Fitting an antibody to an anti-sigma factor antagonist

A surface that mixes leucine, isoleucine and phenylalanine with serines and acidic side chains poses an awkward problem: a binder has to cover the greasy parts without stranding polar groups away from water. This site, on an anti-sigma factor antagonist from Spirochaetota, presented that mixture on a largely helical face. The structures described here, like every gain, loss and neutral effect, were computed rather than measured.

The target sequence: MDNINIAKDVRPGCVLLTVTGAVSSYTYGEFESRVHGALKENHVVLDLSGVTAMSSSGLGVLISAYDEGLKYQRRLCILNPSESVRRAIELTGFSEMFTVIKSLDELD

The starting antibody Fv: VH: QITLKESGPTLVKPTQTLTLTCTVSGFSLSSSLGNWIRQPPGKALEWLGVILVGGYKHYNAAFMSRLTITKDNSKNQVVLTMNNMDPVDTATYYCARNADLALFLVIGYWGQGTLVTVSS VL: DIQMTQSPSSLSASVGDRVTITCKASQDIEDWLAWYQQKPGKAPKLLIYDADDRYTGVPDRFSGSGYGTDFTFTISSLQPEDIATYFCQQYFGMSYTFGQGTKLEIK

Co-folded model of the target and the binder:
């Protein structure tokens, strides 16, 4: 059974969401709700280092969140993506869309 | 209820520019993707490209040098422009959208298609 | 680009038969595969996504399976209205690619 945990940390200038577990057909709904909700509050940083698997639905959530963030003039950054996430982004051709950082110090 | 309809010329000459318009209804184009796909006679479907909700575009590398996809949300239109047409570009052209928000990468609704013939 | 090889190219079967169509991907695409039905003169219709999930409103006789490179589409009991071309499509790589299709006819 796939499980996901999403911890929220409200920081100066952004909301940090730390995601652990699989983003699958069973869990993407919670992922979607949390990411889109955070974008309504501020810029969002997604720590995806603990993501064990990224489904097509999960990648779709990232893409739709990026596009919707433009409506609010807000950014979506991916912090330290796991190998599963990196491969999904690179193989699908969306690598230039996402701002990927290795640490929070890279944010201005 | 959800419909997409391709319109534009059915005959173009080699080297001319093709412009096709996809007019949509039954949904908001401001929250959907606009895909263009074609099918040459007797061959497999070929994906041409997509325009995302926010206006980002991804094109099939084989066509990107002569392909432009745009959209106008207020007119409910997605437009394909393809330069330097050649007889090998003869095909039925389809516009299409994602299945739904949760299935963003999955093409779910297609237009009926329009046959474009490229010949002198 | 990821090549999708579909077989057979055509198939003839009787009402009530079990029909099986296969697609093979040139590389691992996980379960990022859809199946479509295209009736003559009509737009394609989504049947299966993520290899084995039926889209809303699709009858139970349509199913899919597979993971990685080998995928199967099945009609458990063929109906007269199932005359169509069926094709697979991968969305793992962003030049989406399609199988060449299988033309299904009723004997």
């Amino acid at each position: 059974m796939d499980n996901i945990n999403i911890a929220k940390d409200v920081r100066p200038g952004c909301v940090l969401l730390t995601v652990t577990g699989a983003v699958s057909s069973y869990t993407y709904g919670e992922f979607e709700s949390r990411v889109h909700g955070a974008l309504k509050e501020n810029h969002v940083v997604l720590d995806l280092s603990g993501v064990t698997a990224m489904s097509s639905s999960g990648l779709g959530v990232l893409i739709s969140a990026y596009d919707e963030g433009l409506k609010y003039q807000r950014r979506l950054c991916i912090l330290n993506p796991s190998e599963s996430v990196r491969r999904a982004i690179e193989l699908t051709g969306f690598s230039e869309m996402f701002t990927v950082i290795k640490s929070l110090d890279e944010l201005d | 209820q959800i419909t997409l309809k391709e319109s534009g010329p059915t005959l173009v000459k080699p080297t001319q520019t093709l412009t096709l318009t996809c007019t949509v209804s039954g949904f908001s184009l401001s929250s959907s993707l606009g895909n263009w796909i074609r099918q040459p006679p007797g061959k497999a479907l070929e994906w041409l490209g997509v325009i995302l909700v926010g206006g980002y575009k991804h094109y099939n590398a084989a066509f990107m040098s002569r392909l432009t996809i745009t959209k106008d949300n207020s007119k409910n239109q997605v437009v394909l422009t393809m330069n330097n047409m050649d007889p090998v570009d003869t095909a039925t052209y389809y516009c299409a959208r994602n299945a739904d928000l949760a299935l963003f990468l999955v093409i779910g609704y297609w237009g009926q298609g329009t046959l474009v013939t490229v010949s002198s | 680009d990821i090549q999708m090889t579909q077989s057979p190219s055509s198939l003839s079967a009787s009402v009530g038969d079990r029909v099986t169509i296969t697609c093979k991907a040139s590389q691992d695409i996980e379960d990022w595969l859809a199946w479509y039905q295209q009736k003559p003169g009509k737009a394609p219709k989504l049947l299966i996504y993520d290899a084995d999930d039926r889209y809303t409103g699709v009858p139970d006789r349509f199913s899919g399976s597979g993971y990685g490179t080998d995928f199967t589409f099945t009609i458990s009991s063929l109906q007269p209205e199932d005359i169509a071309t069926y094709f697979c499509q991968q969305y793992f790589g962003m030049s989406y690619t399609f199988g060449q299709g299988t033309k299904l006819e009723i004997k």

Binder residues are marked HC or LC for the heavy or light chain, and numbering is sequential along each chain. Each candidate was made from the working design, the best one up to that point.

The first candidate introduced HC F104Y/L105I with LC D50L/Y91N, and the result was a large decline in predicted binding. In CDR-H3, HC Tyr104 gained a hydrogen bond to target Asp67 but left target Gly60, while HC Ile105 exchanged target Leu59 for Phe94. The light chain lost both the hydrogen bond from LC Asp50 and the packing from LC Tyr91 at target Ser56. Loosening the hold on that serine may have been costly, though the four mutations could not be separated.

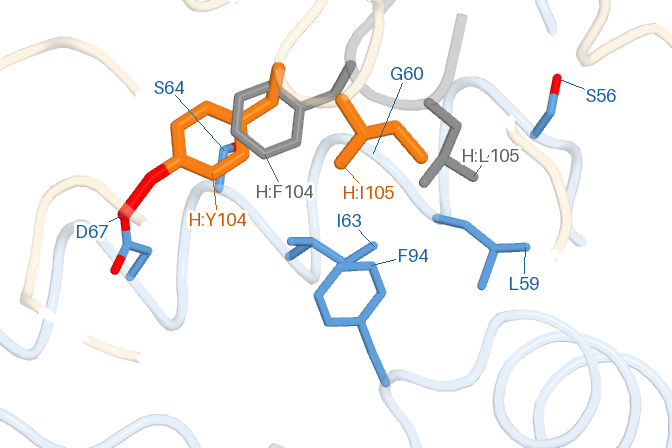
HC F104Y/L105I near target Leu59, Ile63, Asp67 and Phe94, with old side chains gray, new ones orange and target residues blue. Each close-up shows one of several predicted models, with close polar atoms joined by dashes; the text counts only contacts that most of the models share.

In the calculations, HC A102L with LC Y91N/F92M/M94I appeared to compromise binding. HC Leu102 lay against target Tyr28, as the alanine had. In CDR-L3, LC Met92 and Ile94 made backbone hydrogen bonds with target Thr92 and Leu91, respectively. However, LC Ile94 rested on target Gly93 instead of Phe94, and LC Asn91 only grazed target Ser56.

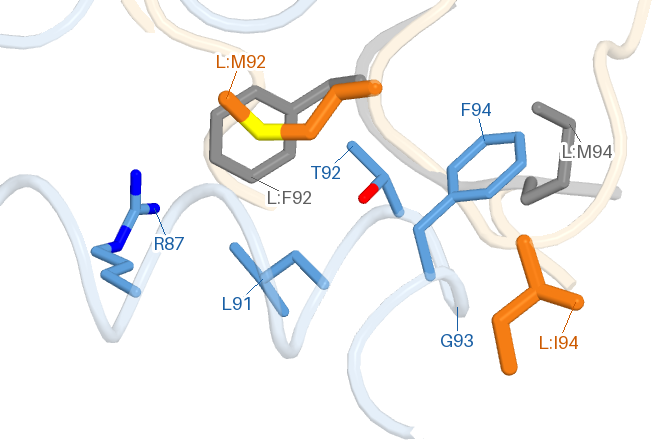
LC F92M/M94I beside target Leu91, Thr92, Gly93 and Phe94.

Judged against the working design, still the starting antibody, HC Y56F/L103N with LC F92Y/G93A conferred improved predicted binding, and all four mutations were carried forward. HC Phe56 in CDR-H2 kept the contact with target Met97 and added Glu96. LC Tyr92 stayed on target Leu91, and LC Ala93 now packed there too, where glycine had offered little. HC residue 103 made no consistent contact in either form.

The pose also shifted, bringing HC Leu52 onto target Phe94 and HC Val53 onto target Tyr66 and Met97. Among the losses was the HC Val53 backbone bond to target Asp67. Better hydrophobic coverage was a plausible explanation, but no single mutation could take the credit.

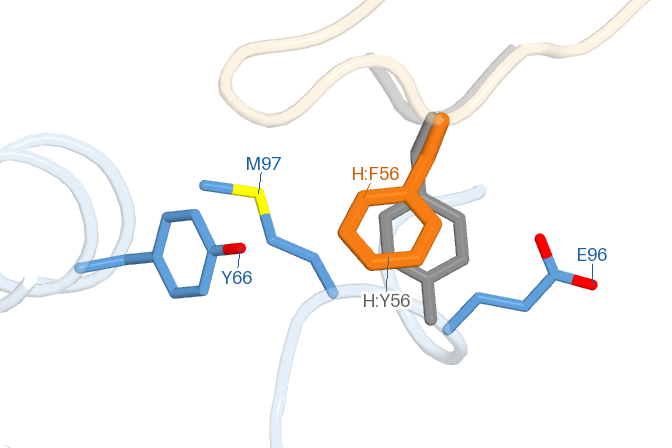
HC Y56F near target Tyr66, Glu96 and Met97, with the old binder laid onto the new pose.

Next came LC Y91F, which was predicted to hurt binding. The tyrosine now only brushed target Ser56 and Thr92, whereas phenylalanine packed against Ser56. Elsewhere, LC Ala93 came off target Leu91 and HC Val53 off target Tyr66. The hydroxyl may have helped position the loop.

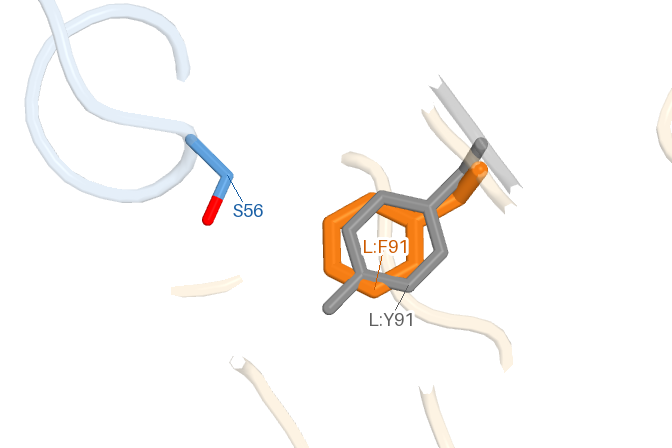
LC Y91F beside target Ser56.

The LC Y96M variant was expected to lose affinity. LC Tyr96, in CDR-L3, had hydrogen-bonded to the backbone of target Thr92. Methionine, which has no hydroxyl, found no lasting contact, suggesting that a hydrophobic side chain alone could not serve this stretch of backbone.

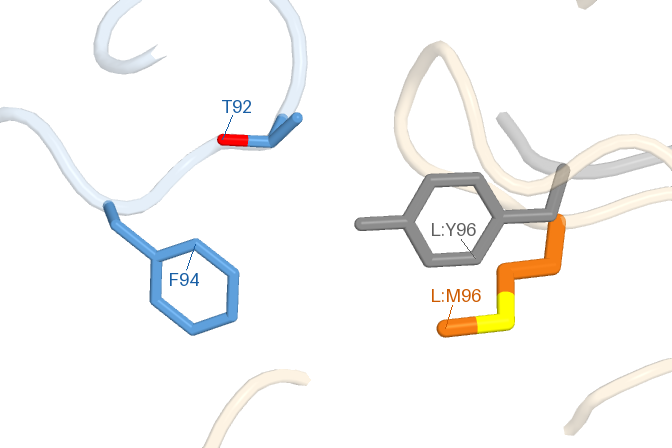
LC Y96M near target Thr92 and Phe94.

The model estimated that LC W32N greatly diminished binding. The CDR-L1 tryptophan had spread across target Ser55, Ser56, Leu59 and Thr92. With asparagine, the antibody could not be placed reliably, so the new contacts were unknown. A small amide presumably could not replace the broad indole face.

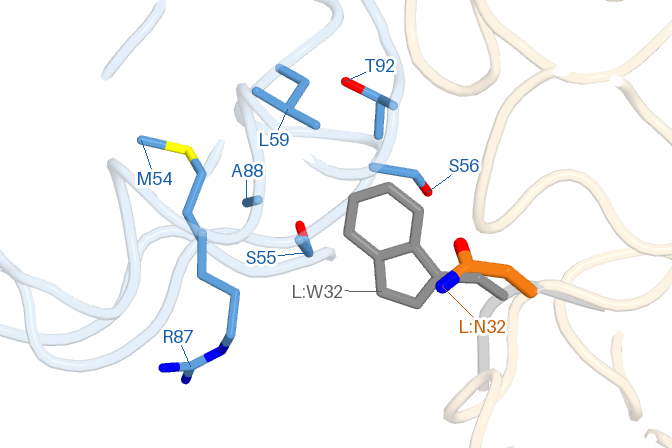
LC W32N with target Ser55, Ser56, Leu59 and Thr92.

Introducing HC L105V gave essentially no shift in predicted binding, and the leucine stayed. Both side chains touched target Leu59 and Phe94, with valine trading Thr92 for Ser56. The position seemed to tolerate a smaller aliphatic group.

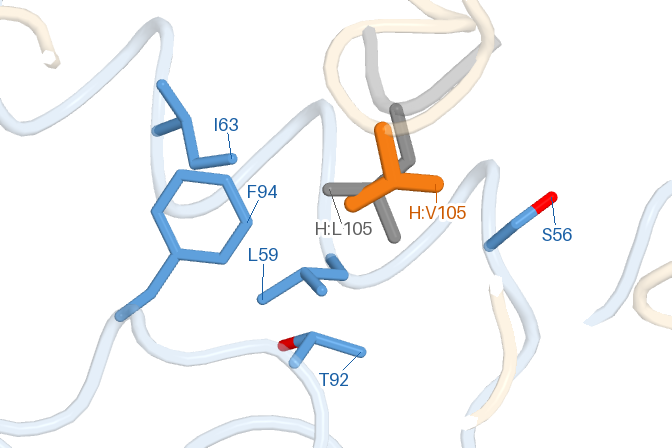
HC L105V among target Ser56, Leu59, Thr92 and Phe94.

As computed, HC L101I appeared neutral and was not kept. Either isomer rested on target Ser64 from CDR-H3, so moving the branch point apparently mattered little.

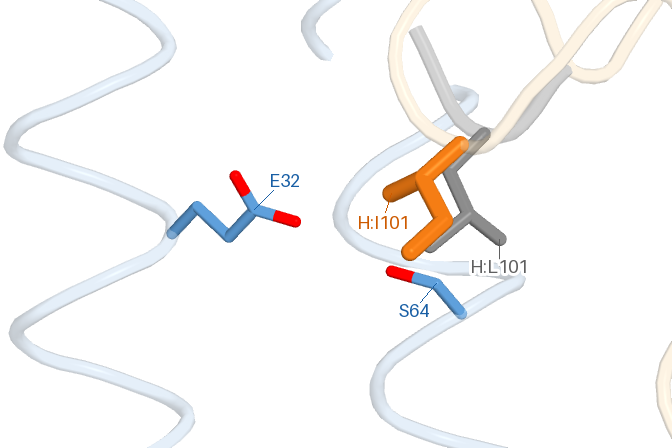
HC L101I near target Glu32 and Ser64.

Against the working design, HC S31A/L33F/H58D with LC Y96D conferred much weaker predicted binding. HC Ala31 lost the serine's hydrogen bond to target Asp67, and HC Phe33 lost the leucine's packing on target Phe94. Neither aspartate kept its predecessor's bond to the target backbone, from HC His58 to Gly93 or from LC Tyr96 to Thr92, and the pose moved. Carboxylates are poor partners for backbone carbonyls, which may have been part of the trouble.

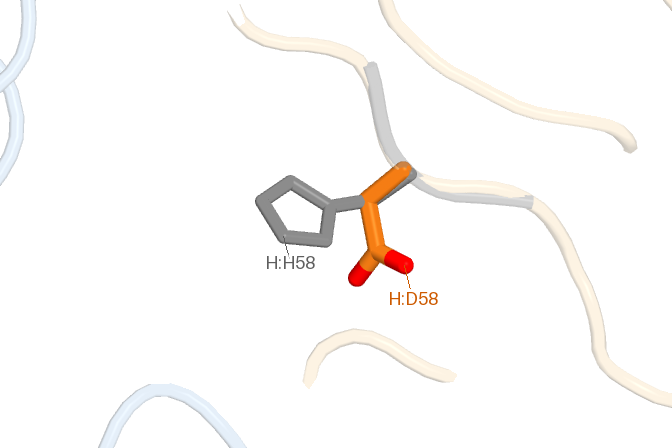
HC H58D with the old binder laid onto the new pose and no target residue close enough to draw.

Turning to LC Y96R, the prediction was that it hurt binding severely. Although arginine can donate hydrogen bonds, it lost the one to target Thr92 and settled on no other partner. Taken with methionine and aspartate, this suggested a need for a hydroxyl held in place by a rigid ring.

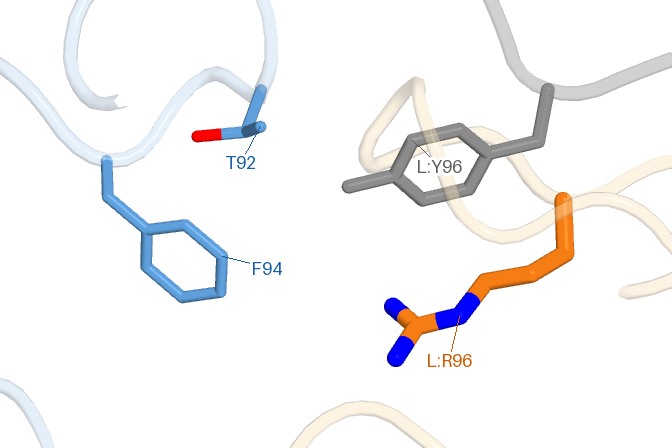
LC Y96R near target Thr92 and Phe94.

The HC F56L variant was predicted to suffer a large loss of affinity. Leucine still reached target Met97 but swapped Glu96 for Tyr66. Nearby, HC Val53 left target Tyr66 and Met97, and HC His58 stopped packing on target Gly93. A flat ring, as in the original tyrosine, probably seated CDR-H2 better.

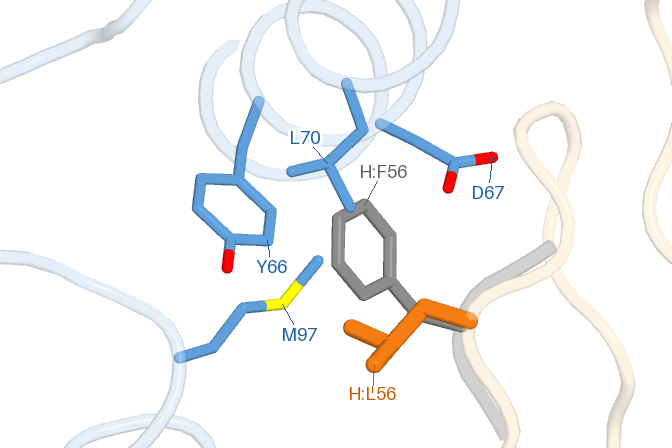
HC F56L near target Tyr66, Asp67, Leu70 and Met97, with the old binder laid onto the new pose.

For HC A102L alone, the model estimated a boost in binding, and it joined the working design. Alanine had reached only target Tyr28, while leucine also covered Gly60 and Val61. A glycine leaves room on a helix surface, and the longer side chain probably filled it. In the second candidate, the accompanying mutations or the different background may have hidden this benefit.

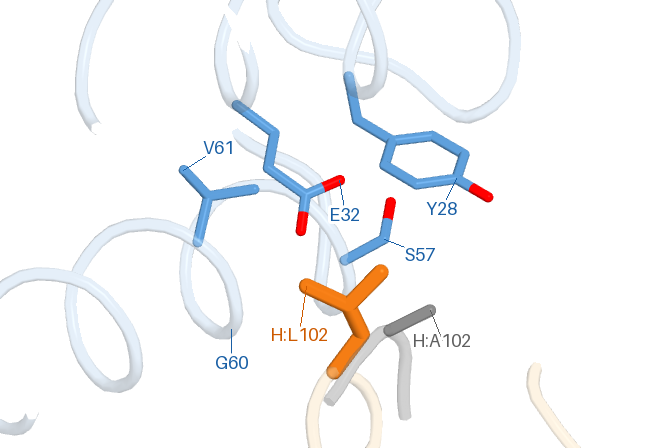
HC A102L with target Tyr28, Glu32, Gly60 and Val61.

Putting HC S30N into CDR-H1 brought a decline in modelled binding. Both residues merely skimmed target Asp67, so their own contacts explained little. The neighbouring HC Ser31 did lose its hydrogen bond to that aspartate, a possible indirect cost.

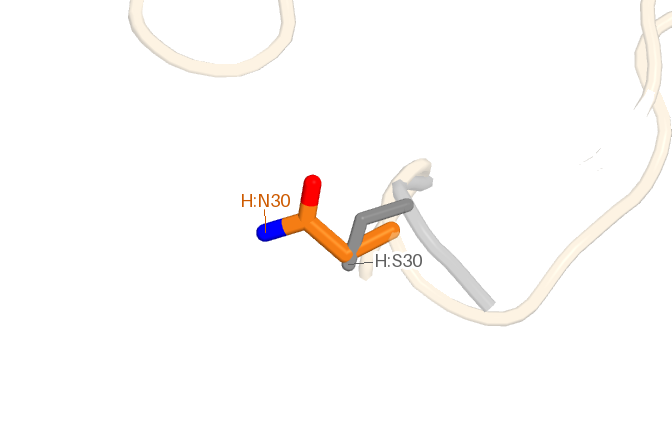
HC S30N with the old binder laid onto the new pose and no target residue near enough to show.

Tried on the updated working design, HC F56L appeared to compromise computed binding severely. Leucine again touched target Tyr66 and Met97 in place of Glu96 and Met97, and this time HC Leu52 came off target Met97. The repeat strengthened the case for an aromatic ring.

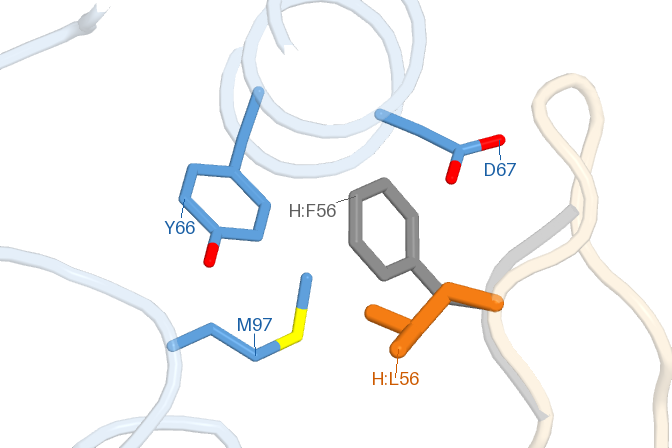
HC F56L near target Tyr66, Asp67 and Met97, with the old binder laid onto the new pose.

Compared with the working design, LC Y91L conferred diminished predicted binding. Leucine kept a glancing contact with target Thr92 but lost the one with Ser56. Such faint contacts hardly explained the result, although no replacement tried here had improved on tyrosine.

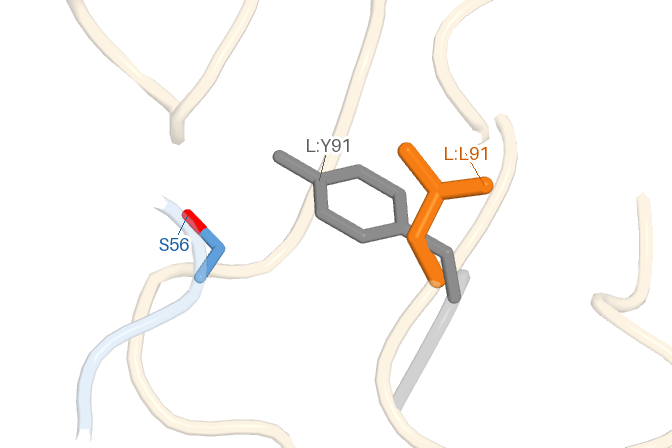
LC Y91L beside target Ser56.

Then there was LC M94S, which was predicted to help binding and was kept. Serine preserved the backbone hydrogen bond with target Leu91 while giving up the methionine's packing on Thr92 and Gly93. HC His58 gained a bond to the target Thr92 backbone, the HC Gly54 backbone bonded to target Asp67, and HC Phe56 reached target Phe94. Some contacts went, including the HC Ser31 bond to target Asp67, but removing bulk may have let CDR-H2 settle more favorably.

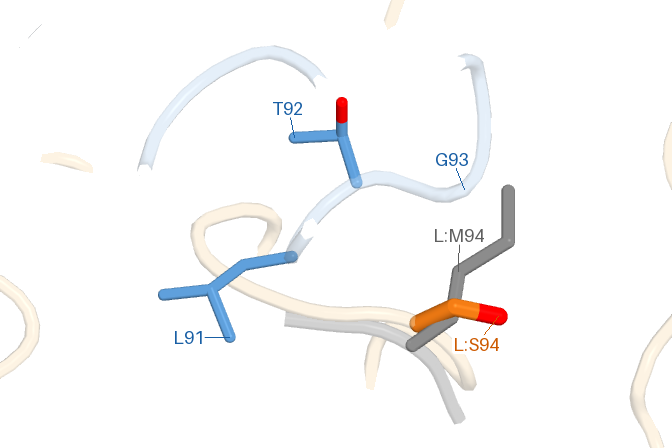
LC M94S beside target Leu91, Thr92 and Gly93.

The variant combining HC F104Y with LC E30L/S94N/Y96D was expected to lose a great deal of affinity. HC Tyr104 touched target Ile63 and Ser64, abandoning the phenylalanine's contacts with Leu59, Gly60 and Phe94. LC Asp96 lost target Thr92 altogether. LC Asn94 kept the backbone bond to target Leu91, and LC Leu30, like the glutamate, only grazed target Met54. HC F104Y and LC Y96D looked the likeliest causes, though neither was tested alone.

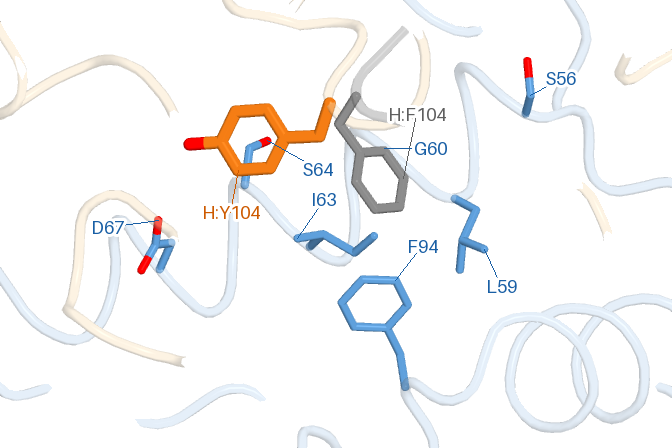
HC F104Y among target Leu59, Gly60, Ile63, Ser64 and Phe94.

The best design overall carried HC Y56F/A102L/L103N and LC F92Y/G93A/M94S. It was predicted to bind far better than the start, with a confidently modelled interface.

Its sequence: VH: QITLKESGPTLVKPTQTLTLTCTVSGFSLSSSLGNWIRQPPGKALEWLGVILVGGFKHYNAAFMSRLTITKDNSKNQVVLTMNNMDPVDTATYYCARNADLLNFLVIGYWGQGTLVTVSS VL: DIQMTQSPSSLSASVGDRVTITCKASQDIEDWLAWYQQKPGKAPKLLIYDADDRYTGVPDRFSGSGYGTDFTFTISSLQPEDIATYFCQQYYASSYTFGQGTKLEIK

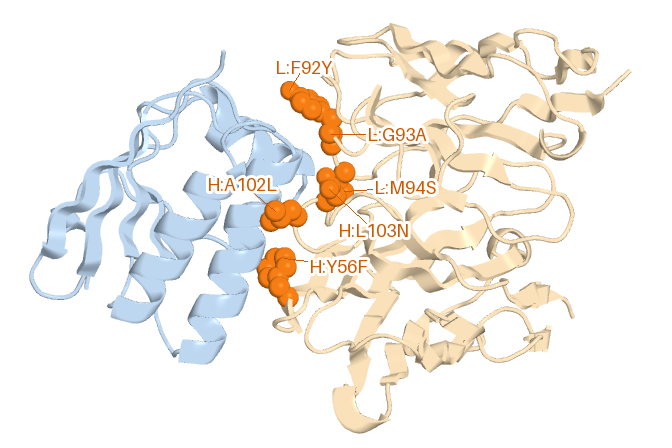
The whole final complex, with the target pale blue, the binder pale orange and side chains that differ from the start as orange spheres.

For this target, the predictions favored hydrophobic coverage of the helices together with hydrogen bonds to the backbone around target Leu91 and Thr92. The coverage came from an aromatic HC Phe56, alongside HC Leu52, on target Phe94 and Met97; an aliphatic HC Leu102 spanning target Tyr28, Gly60 and Val61; HC Phe104 over target Leu59 and Ile63; and LC Tyr92 and Ala93 on target Leu91. Around target Ser56, they favored the broad ring of LC Trp32, with LC Tyr91 and Asp50 retained. Along the target backbone, they favored the hydrogen-bonding rings of LC Tyr96 and HC His58, and a small serine at LC position 94.

Conservative aliphatic swaps at HC positions 101 and 105 were tolerated. The predictions argued against shrinking the aromatics at LC position 32 or HC position 56, against replacing LC Tyr91, and against trading LC Tyr96 for another side chain, especially a charged one.